Tuning a minibinder against an alphaproteobacterial lipoprotein

The target is a lipoprotein from Alphaproteobacteria, or possibly one domain of it: MEIAMKPYAAIALFTALSIIAGCAPSQERFLAAREVLRGSEKARQYALSACVKKLSSAKDLKAGAILMDTSEKRAPRLACSRIVEAIRSRRLQYSDLVKLEQGRITPEMVKMIQGR

The starting design is a 65-residue minibinder: QLVFDDGGGSNSSQRFLLIGILALLYQIIMDIVEALEELFEKVKDGDDDDEELMEAMAKAAAKAQ

Modelled complex:
Amino acid sequence: MEIAMKPYAAIALFTALSIIAGCAPSQERFLAAREVLRGSEKARQYALSACVKKLSSAKDLKAGAILMDTSEKRAPRLACSRIVEAIRSRRLQYSDLVKLEQGRITPEMVKMIQGR
Amino acid sequence: QLVFDDGGGSNSSQRFLLIGILALLYQIIMDIVEALEELFEKVKDGDDDDEELMEAMAKAAAKAQ
Repeated sequence: MEIAMKPYAAIALFTALSIIAGCAPSQERFLAAREVLRGSEKARQYALSACVKKLSSAKDLKAGAILMDTSEKRAPRLACSRIVEAIRSRRLQYSDLVKLEQGRITPEMVKMIQGR
Repeated sequence: QLVFDDGGGSNSSQRFLLIGILALLYQIIMDIVEALEELFEKVKDGDDDDEELMEAMAKAAAKAQ
């Protein structure tokens, strides 16, 4: 039995926090994501690709496509790229995520997804 | 957090539209954060050795402290 797994312990804590907070990321998780997106083009492309893949399997993109004035085929990439950029550039803040959890959508969030 | 908490069954078409858009934004943000955490695991396991990525991850971990 391996005893001194200190790197694994730190990583396990990170992973456990993700599982426990599956409803919403903590502020620390959100800020870490932003820093990774700011520092790495590869991370941006990875996040974009994963987002597009998951959103392309979503059932109902009609409202989103209308909001973005685009087709349902193009909506996932457009939405994902816009939100990745909003996080990277600090336009979308953790406080916006808190508002979304409260069932609130703001004009600034609408502008973000519309590319304005 | 699933839609049934609000208990609002009236005016369902307009409320479903608004709830749907809100849920979409929230899900996009969650998916992005989760994807980056998956990428972090790959870097930790040595599956990815991109210098820029590793530096960004190290800075993010230090800043989150």

None of these binders has been made or tested, so every structure and binding effect described here is a prediction.

1. What happens when L36Y in the binder's first helix is paired with L53I in its second? Prediction: affinity falls. Leu36 nestles among the target's Ala33, Leu37, Ala43 and Ala47, whereas tyrosine keeps only Ala33 and shifts toward Ala32 and Val36. Position 53 goes from grazing the target to resting against its Lys42. The ring may be too bulky for leucine's niche, but the two edits cannot be judged separately. The starting sequence remains the working design.

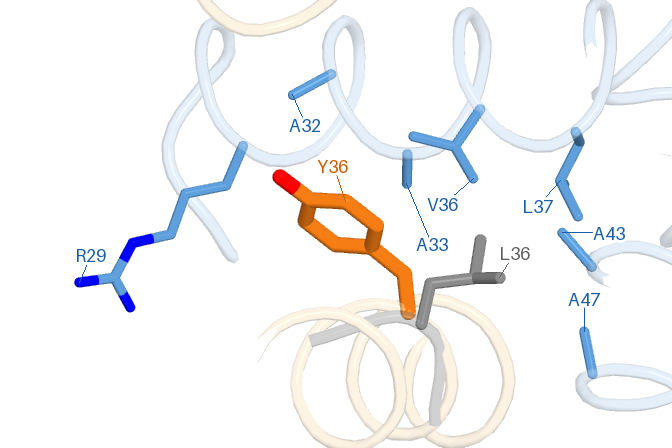
L36Y, with the old side chain in gray, the new one in orange and target residues in blue, including Ala33, Leu37, Ala43 and Ala47. These views use one predicted model apiece and draw its polar contacts as dashes; a bond that most other predictions lack is treated as absent in the text.

2. How does L39V, further along the first helix, fare? Prediction: the edit is deleterious. Leu39 lies against the target's Ala43 and Tyr46, and the shorter valine reaches only Tyr46. A new hydrogen bond from the binder's Glu38 to that tyrosine does not make up the difference. Lost nonpolar contact is a plausible cause, and Leu39 stays.

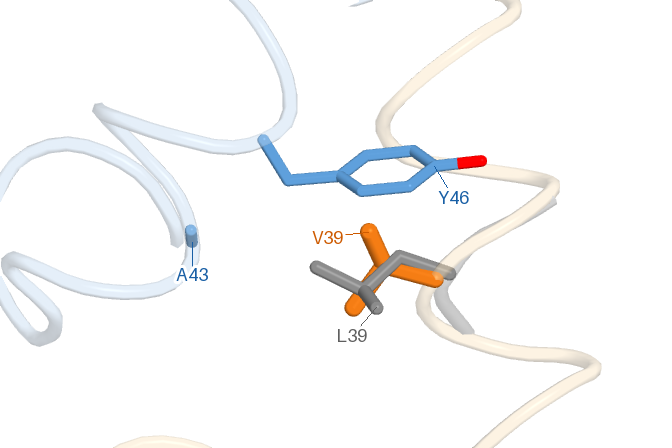
L39V beside the target's Ala43 and Tyr46.

3. What does V33I do in the middle of the first helix? Prediction: affinity is essentially unchanged. Valine and isoleucine both lean on Pro25 in a target loop, and the extra carbon finds no new partner. Elsewhere, the binder's Ala60 picks up the target's Glu35, to no evident effect. The working design keeps valine.

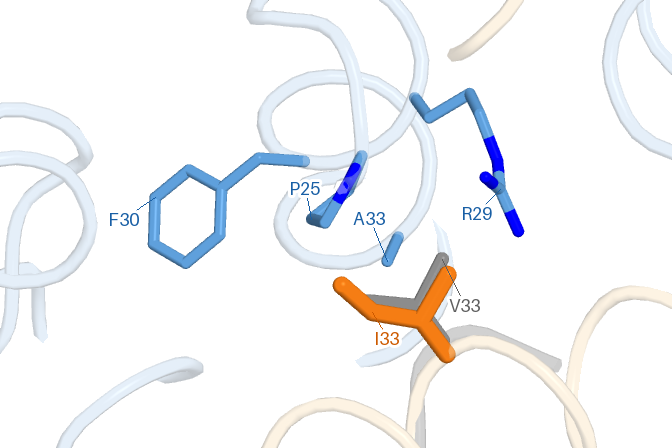
V33I with the target's Pro25, Arg29, Phe30 and Ala33.

4. What comes of L17F, toward the start of the first helix? Prediction: affinity rises. Leu17 meets only the target's Ala63, while phenylalanine spreads across Ala63, Ile66 and Leu67. The binder's Ile21 also gains Ala63, although its Leu25 loses Ile113. The broad ring probably covers a hydrophobic patch that leucine leaves partly exposed. L17F enters the working design.

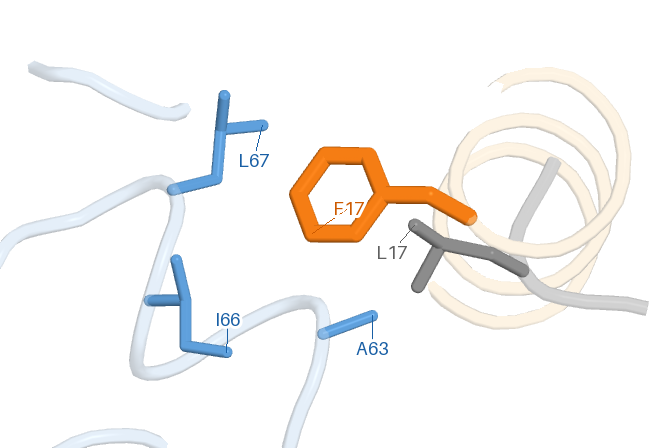
L17F with the target's Ala63, Ile66 and Leu67.

5. How does the model treat L25F, two helical turns along? Prediction: the edit is neutral. Leu25 sits among the target's Ile83, Leu100 and Met109, and phenylalanine keeps these while adding Met112 and Ile113. This hydrophobic pocket seems to have room for a ring, yet touching more residues brings no clear advantage. The edit is not carried forward.

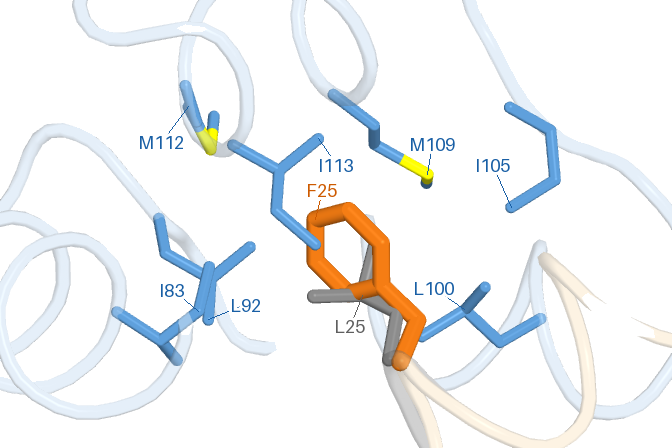
L25F among target residues including Ile83, Leu100, Met109, Met112 and Ile113.

6. What is the effect of L39M? Prediction: the variant is inferior by the score. Methionine retains leucine's contacts with the target's Ala43 and Tyr46 and extends to Lys42, which also forms a salt bridge with the binder's Asp50. Far away, the binder's Leu22 loses the target's Arg104. These contacts do not readily explain the decline. Since both valine and methionine fall short, leucine's particular length and branching may suit this spot, and it stays.

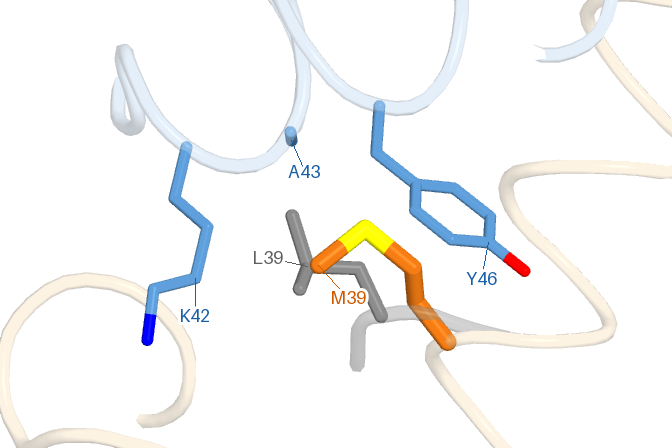
L39M next to the target's Lys42, Ala43 and Tyr46.

7. What follows from D50K, a charge reversal in the loop between the binder's helices? Prediction: affinity decreases. Asp50 rests against the target's Lys42, but lysine finds no lasting partner, and the nearby binder residue Asp48 loses its salt bridge to Lys42. A positive charge probably makes this acidic loop a poorer match for the target's lysine. The working design retains Asp50.

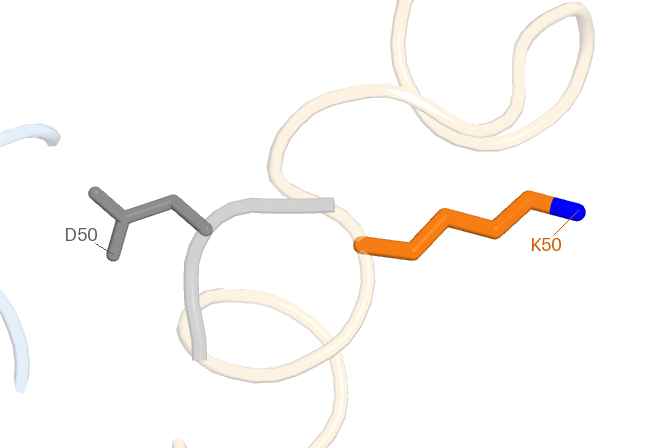
D50K, with the old binder laid onto the new pose and no target residue close enough to be drawn.

8. What if F17K in the first helix is combined with M57L in the second? Prediction: this design is less likely to bind, by the model. Lys17 gives up the ring's hold on the target's Ala63, Ile66 and Leu67, and the binder's Ile21 loses Ala63 too. Leu57 touches the target's Val36 just as methionine does. A charged side chain at a hydrophobic patch is the likelier culprit, though neither edit is tested alone. Both are dropped.

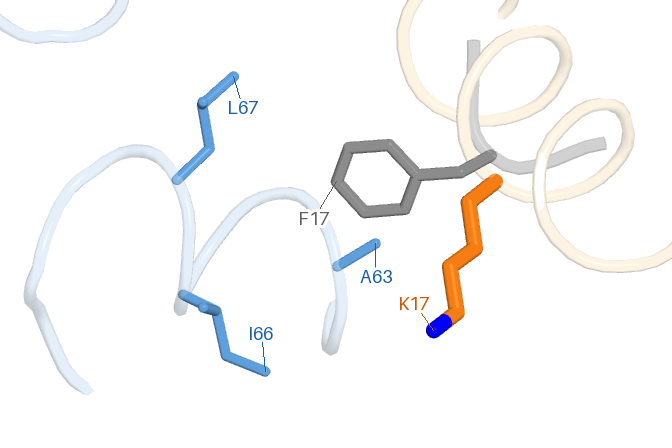
F17K with the target's Ala63, Ile66 and Leu67.

9. Where does I21L, a swap between isomers in the first helix, lead? Prediction: affinity falls. Ile21 touches the target's Ala63, Leu67 and Ile105, and leucine lets go of Ala63. The neighboring binder residue Leu22 also loses the target's Arg104. The size is the same, so the fit probably depends on isoleucine branching close to the backbone. Ile21 stays.

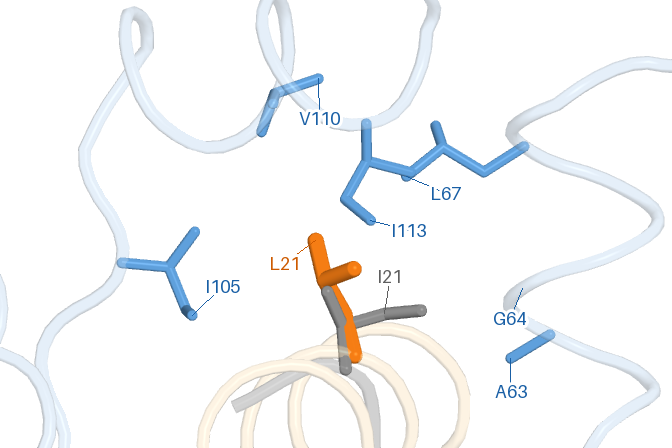
I21L among target residues including Ala63, Leu67 and Ile105.

10. How does E38K, a charge reversal in the first helix, play out? Prediction: affinity holds about steady. Glutamate and lysine each just brush the target's Tyr46. The position seems to lie at the margin of the interface, where the sign of the charge matters little. The working design keeps Glu38.

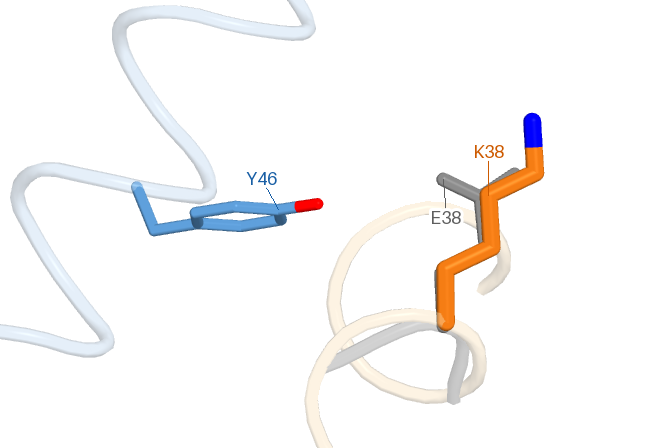
E38K near the target's Tyr46.

11. What do Q1D at the binder's N-terminus and M30E in its first helix do together? Prediction: the pair is neutral. Gln1 has no stable target contact, whereas Asp1 forms a salt bridge with Arg104, a target residue that the binder's Leu22 now loses. Met30 lies against the target's Pro25, while Glu30 only skims Cys23, Ala24 and Pro25. A gain and a loss may cancel, or neither may matter much. Neither edit is kept.

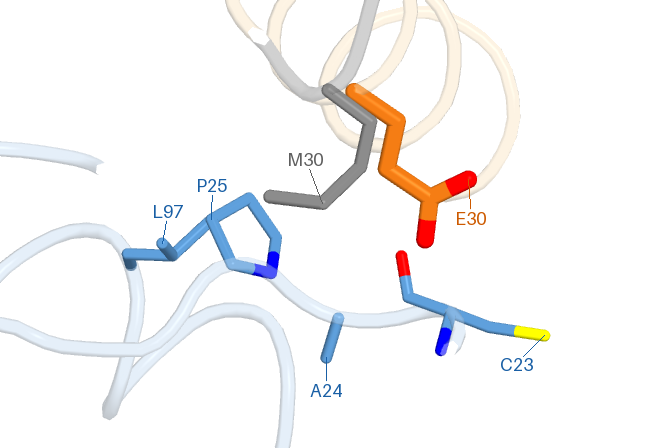
M30E with the target's Cys23, Ala24, Pro25 and Leu97.

12. What about L18I, next to the binder's Phe17? Prediction: affinity is about the same. Leu18 has only a glancing contact with the target's Ile105, and isoleucine has no consistent contact at all. The binder's Leu25 meanwhile trades the target's Met109 for Ile113. Position 18 appears to contribute little, and the leucine remains.

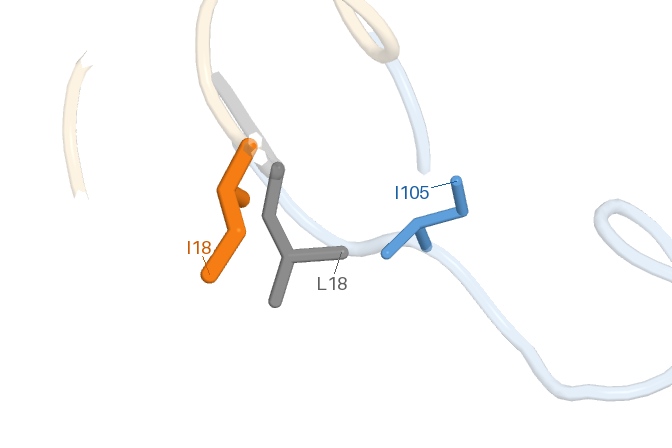
L18I near the target's Ile105.

13. What is the result of L2A, in the binder's N-terminal tail? Prediction: the design is about as likely to bind as before. Neither leucine nor alanine holds on to the target here, so trimming the side chain takes nothing from the interface. The working design is left as it is.

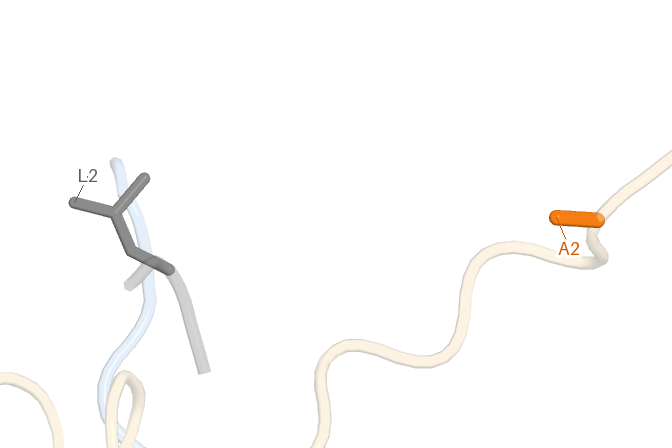
L2A, with the old binder laid onto the new pose and no target residue near enough to appear.

14. How does K63I, near the end of the second helix, turn out? Prediction: affinity increases. Lys63 forms a salt bridge with the target's Glu35 but also sits near the positive Arg38. Isoleucine gives up the bridge, stays against Glu35 and reaches the target's Leu31. Relief from charge repulsion and a new hydrophobic contact probably outweigh the lost ion pair, so a salt bridge is best judged along with its neighbors. K63I joins the working design.

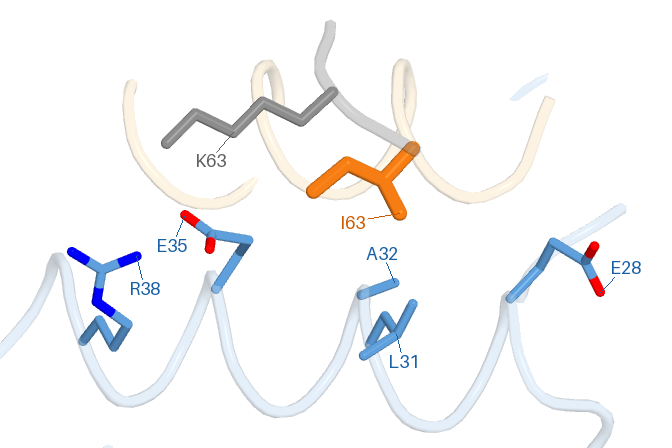
K63I with target residues including Leu31, Glu35 and Arg38.

15. What happens with A60L, one turn earlier in that helix? Prediction: affinity falls sharply. Ala60 sits against the target's Ala32, and leucine adds Val36. However, the binder's Glu52 loses the target's Gly39, and its Ile63 loses Leu31. Losses on both sides of the edit suggest that the larger side chain wedges the second helix away from a close-fitting surface. Ala60 is retained.

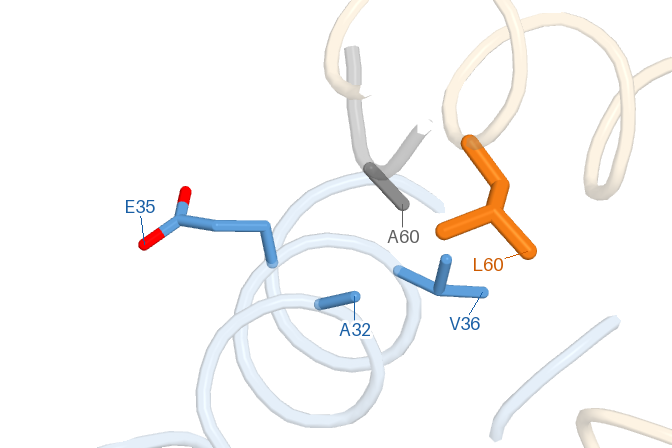
A60L facing the target's Ala32, Glu35 and Val36.

16. What does E37Q, which removes a charge from the first helix, bring? Prediction: affinity shows no clear change. Glu37 forms a salt bridge with the target's Arg29. Glutamine instead lies against the target's Phe14 and Ser18 and hydrogen-bonds to the serine, while the binder's Phe40 gains the target's Thr15. One set of interactions may simply substitute for the other. Glu37 stays.

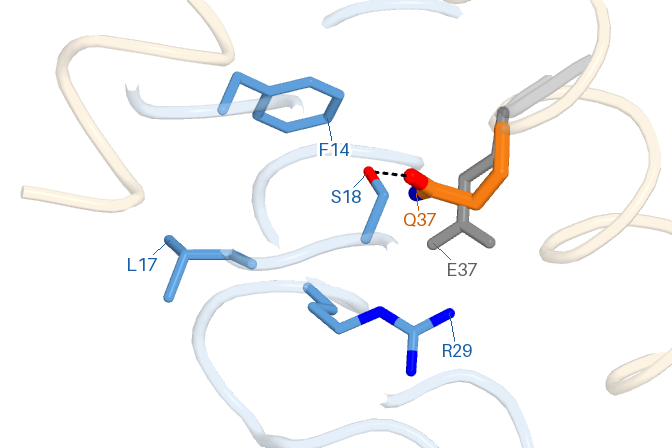
E37Q with the target's Phe14, Leu17, Ser18 and Arg29.

17. How do L22R and L25I, a turn apart in the first helix, perform together? Prediction: the pair is beneficial. Leu22 touches only the target's Gly103, whereas arginine also lies along Leu100 and Arg104 and hydrogen-bonds to the backbone of Leu100. Ile25 keeps the target's Ile83 and Leu100, exchanging Met109 for Met112 and Ile113. The binder's Leu24 gains the target's Asp60 and loses Ile113. Arginine's reach to the backbone and isoleucine's fit in the pocket could each help, but their shares are unknown. Both edits enter the working design.

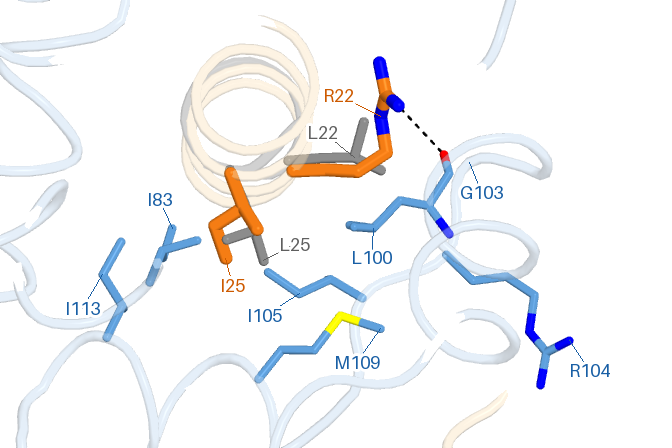
L25I and L22R with target residues including Ile83, Leu100, Gly103, Arg104 and Ile113.

The best design overall carries L17F, L22R, L25I and K63I. It is far superior to the start by the score, and its interface is modelled with confidence.

Its sequence is: QLVFDDGGGSNSSQRFFLIGIRALIYQIIMDIVEALEELFEKVKDGDDDDEELMEAMAKAAAIAQ

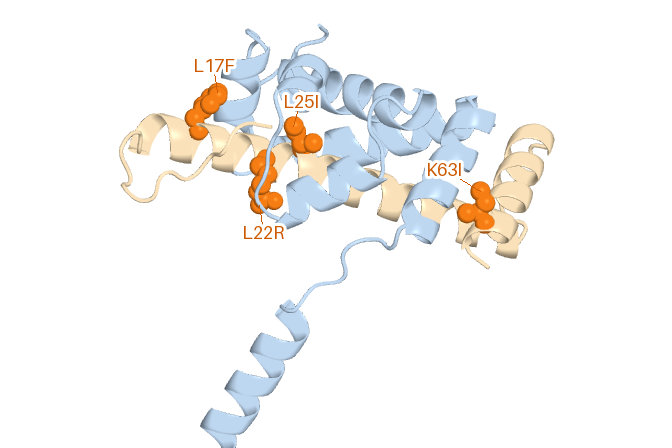
The whole final complex, with the target in pale blue, the binder in pale orange and the side chains that differ from the start as orange spheres.

So what does this target want from a binder? The predictions favor a long hydrophobic face on the first helix, with side chains matched in shape. That means an aromatic ring at 17 for the target's Ala63, Ile66 and Leu67, isoleucine at 21, and leucine at 39 against the target's Ala43 and Tyr46. Leucine also looks the safer choice at 36. Position 25 accommodates several large nonpolar residues, and the favored combination is isoleucine there with arginine at 22. The binder's Leu24, Tyr26, Ile28, Ile29 and Ile32 fill out this face, though no trial probes them.

Beyond that helix, the predictions favor an acidic loop, with Asp48 and Asp50 near the target's Lys42. On the second helix they favor a small residue at 60 and a nonpolar one at 63, beside the target's Leu31. The tested swaps at binder positions 2, 18, 33, 37 and 38 make little difference. Above all, the predictions argue against bulk at 60. They also discourage lysine at 50 or 63 and probably at 17, leucine at 21, and valine or methionine at 39.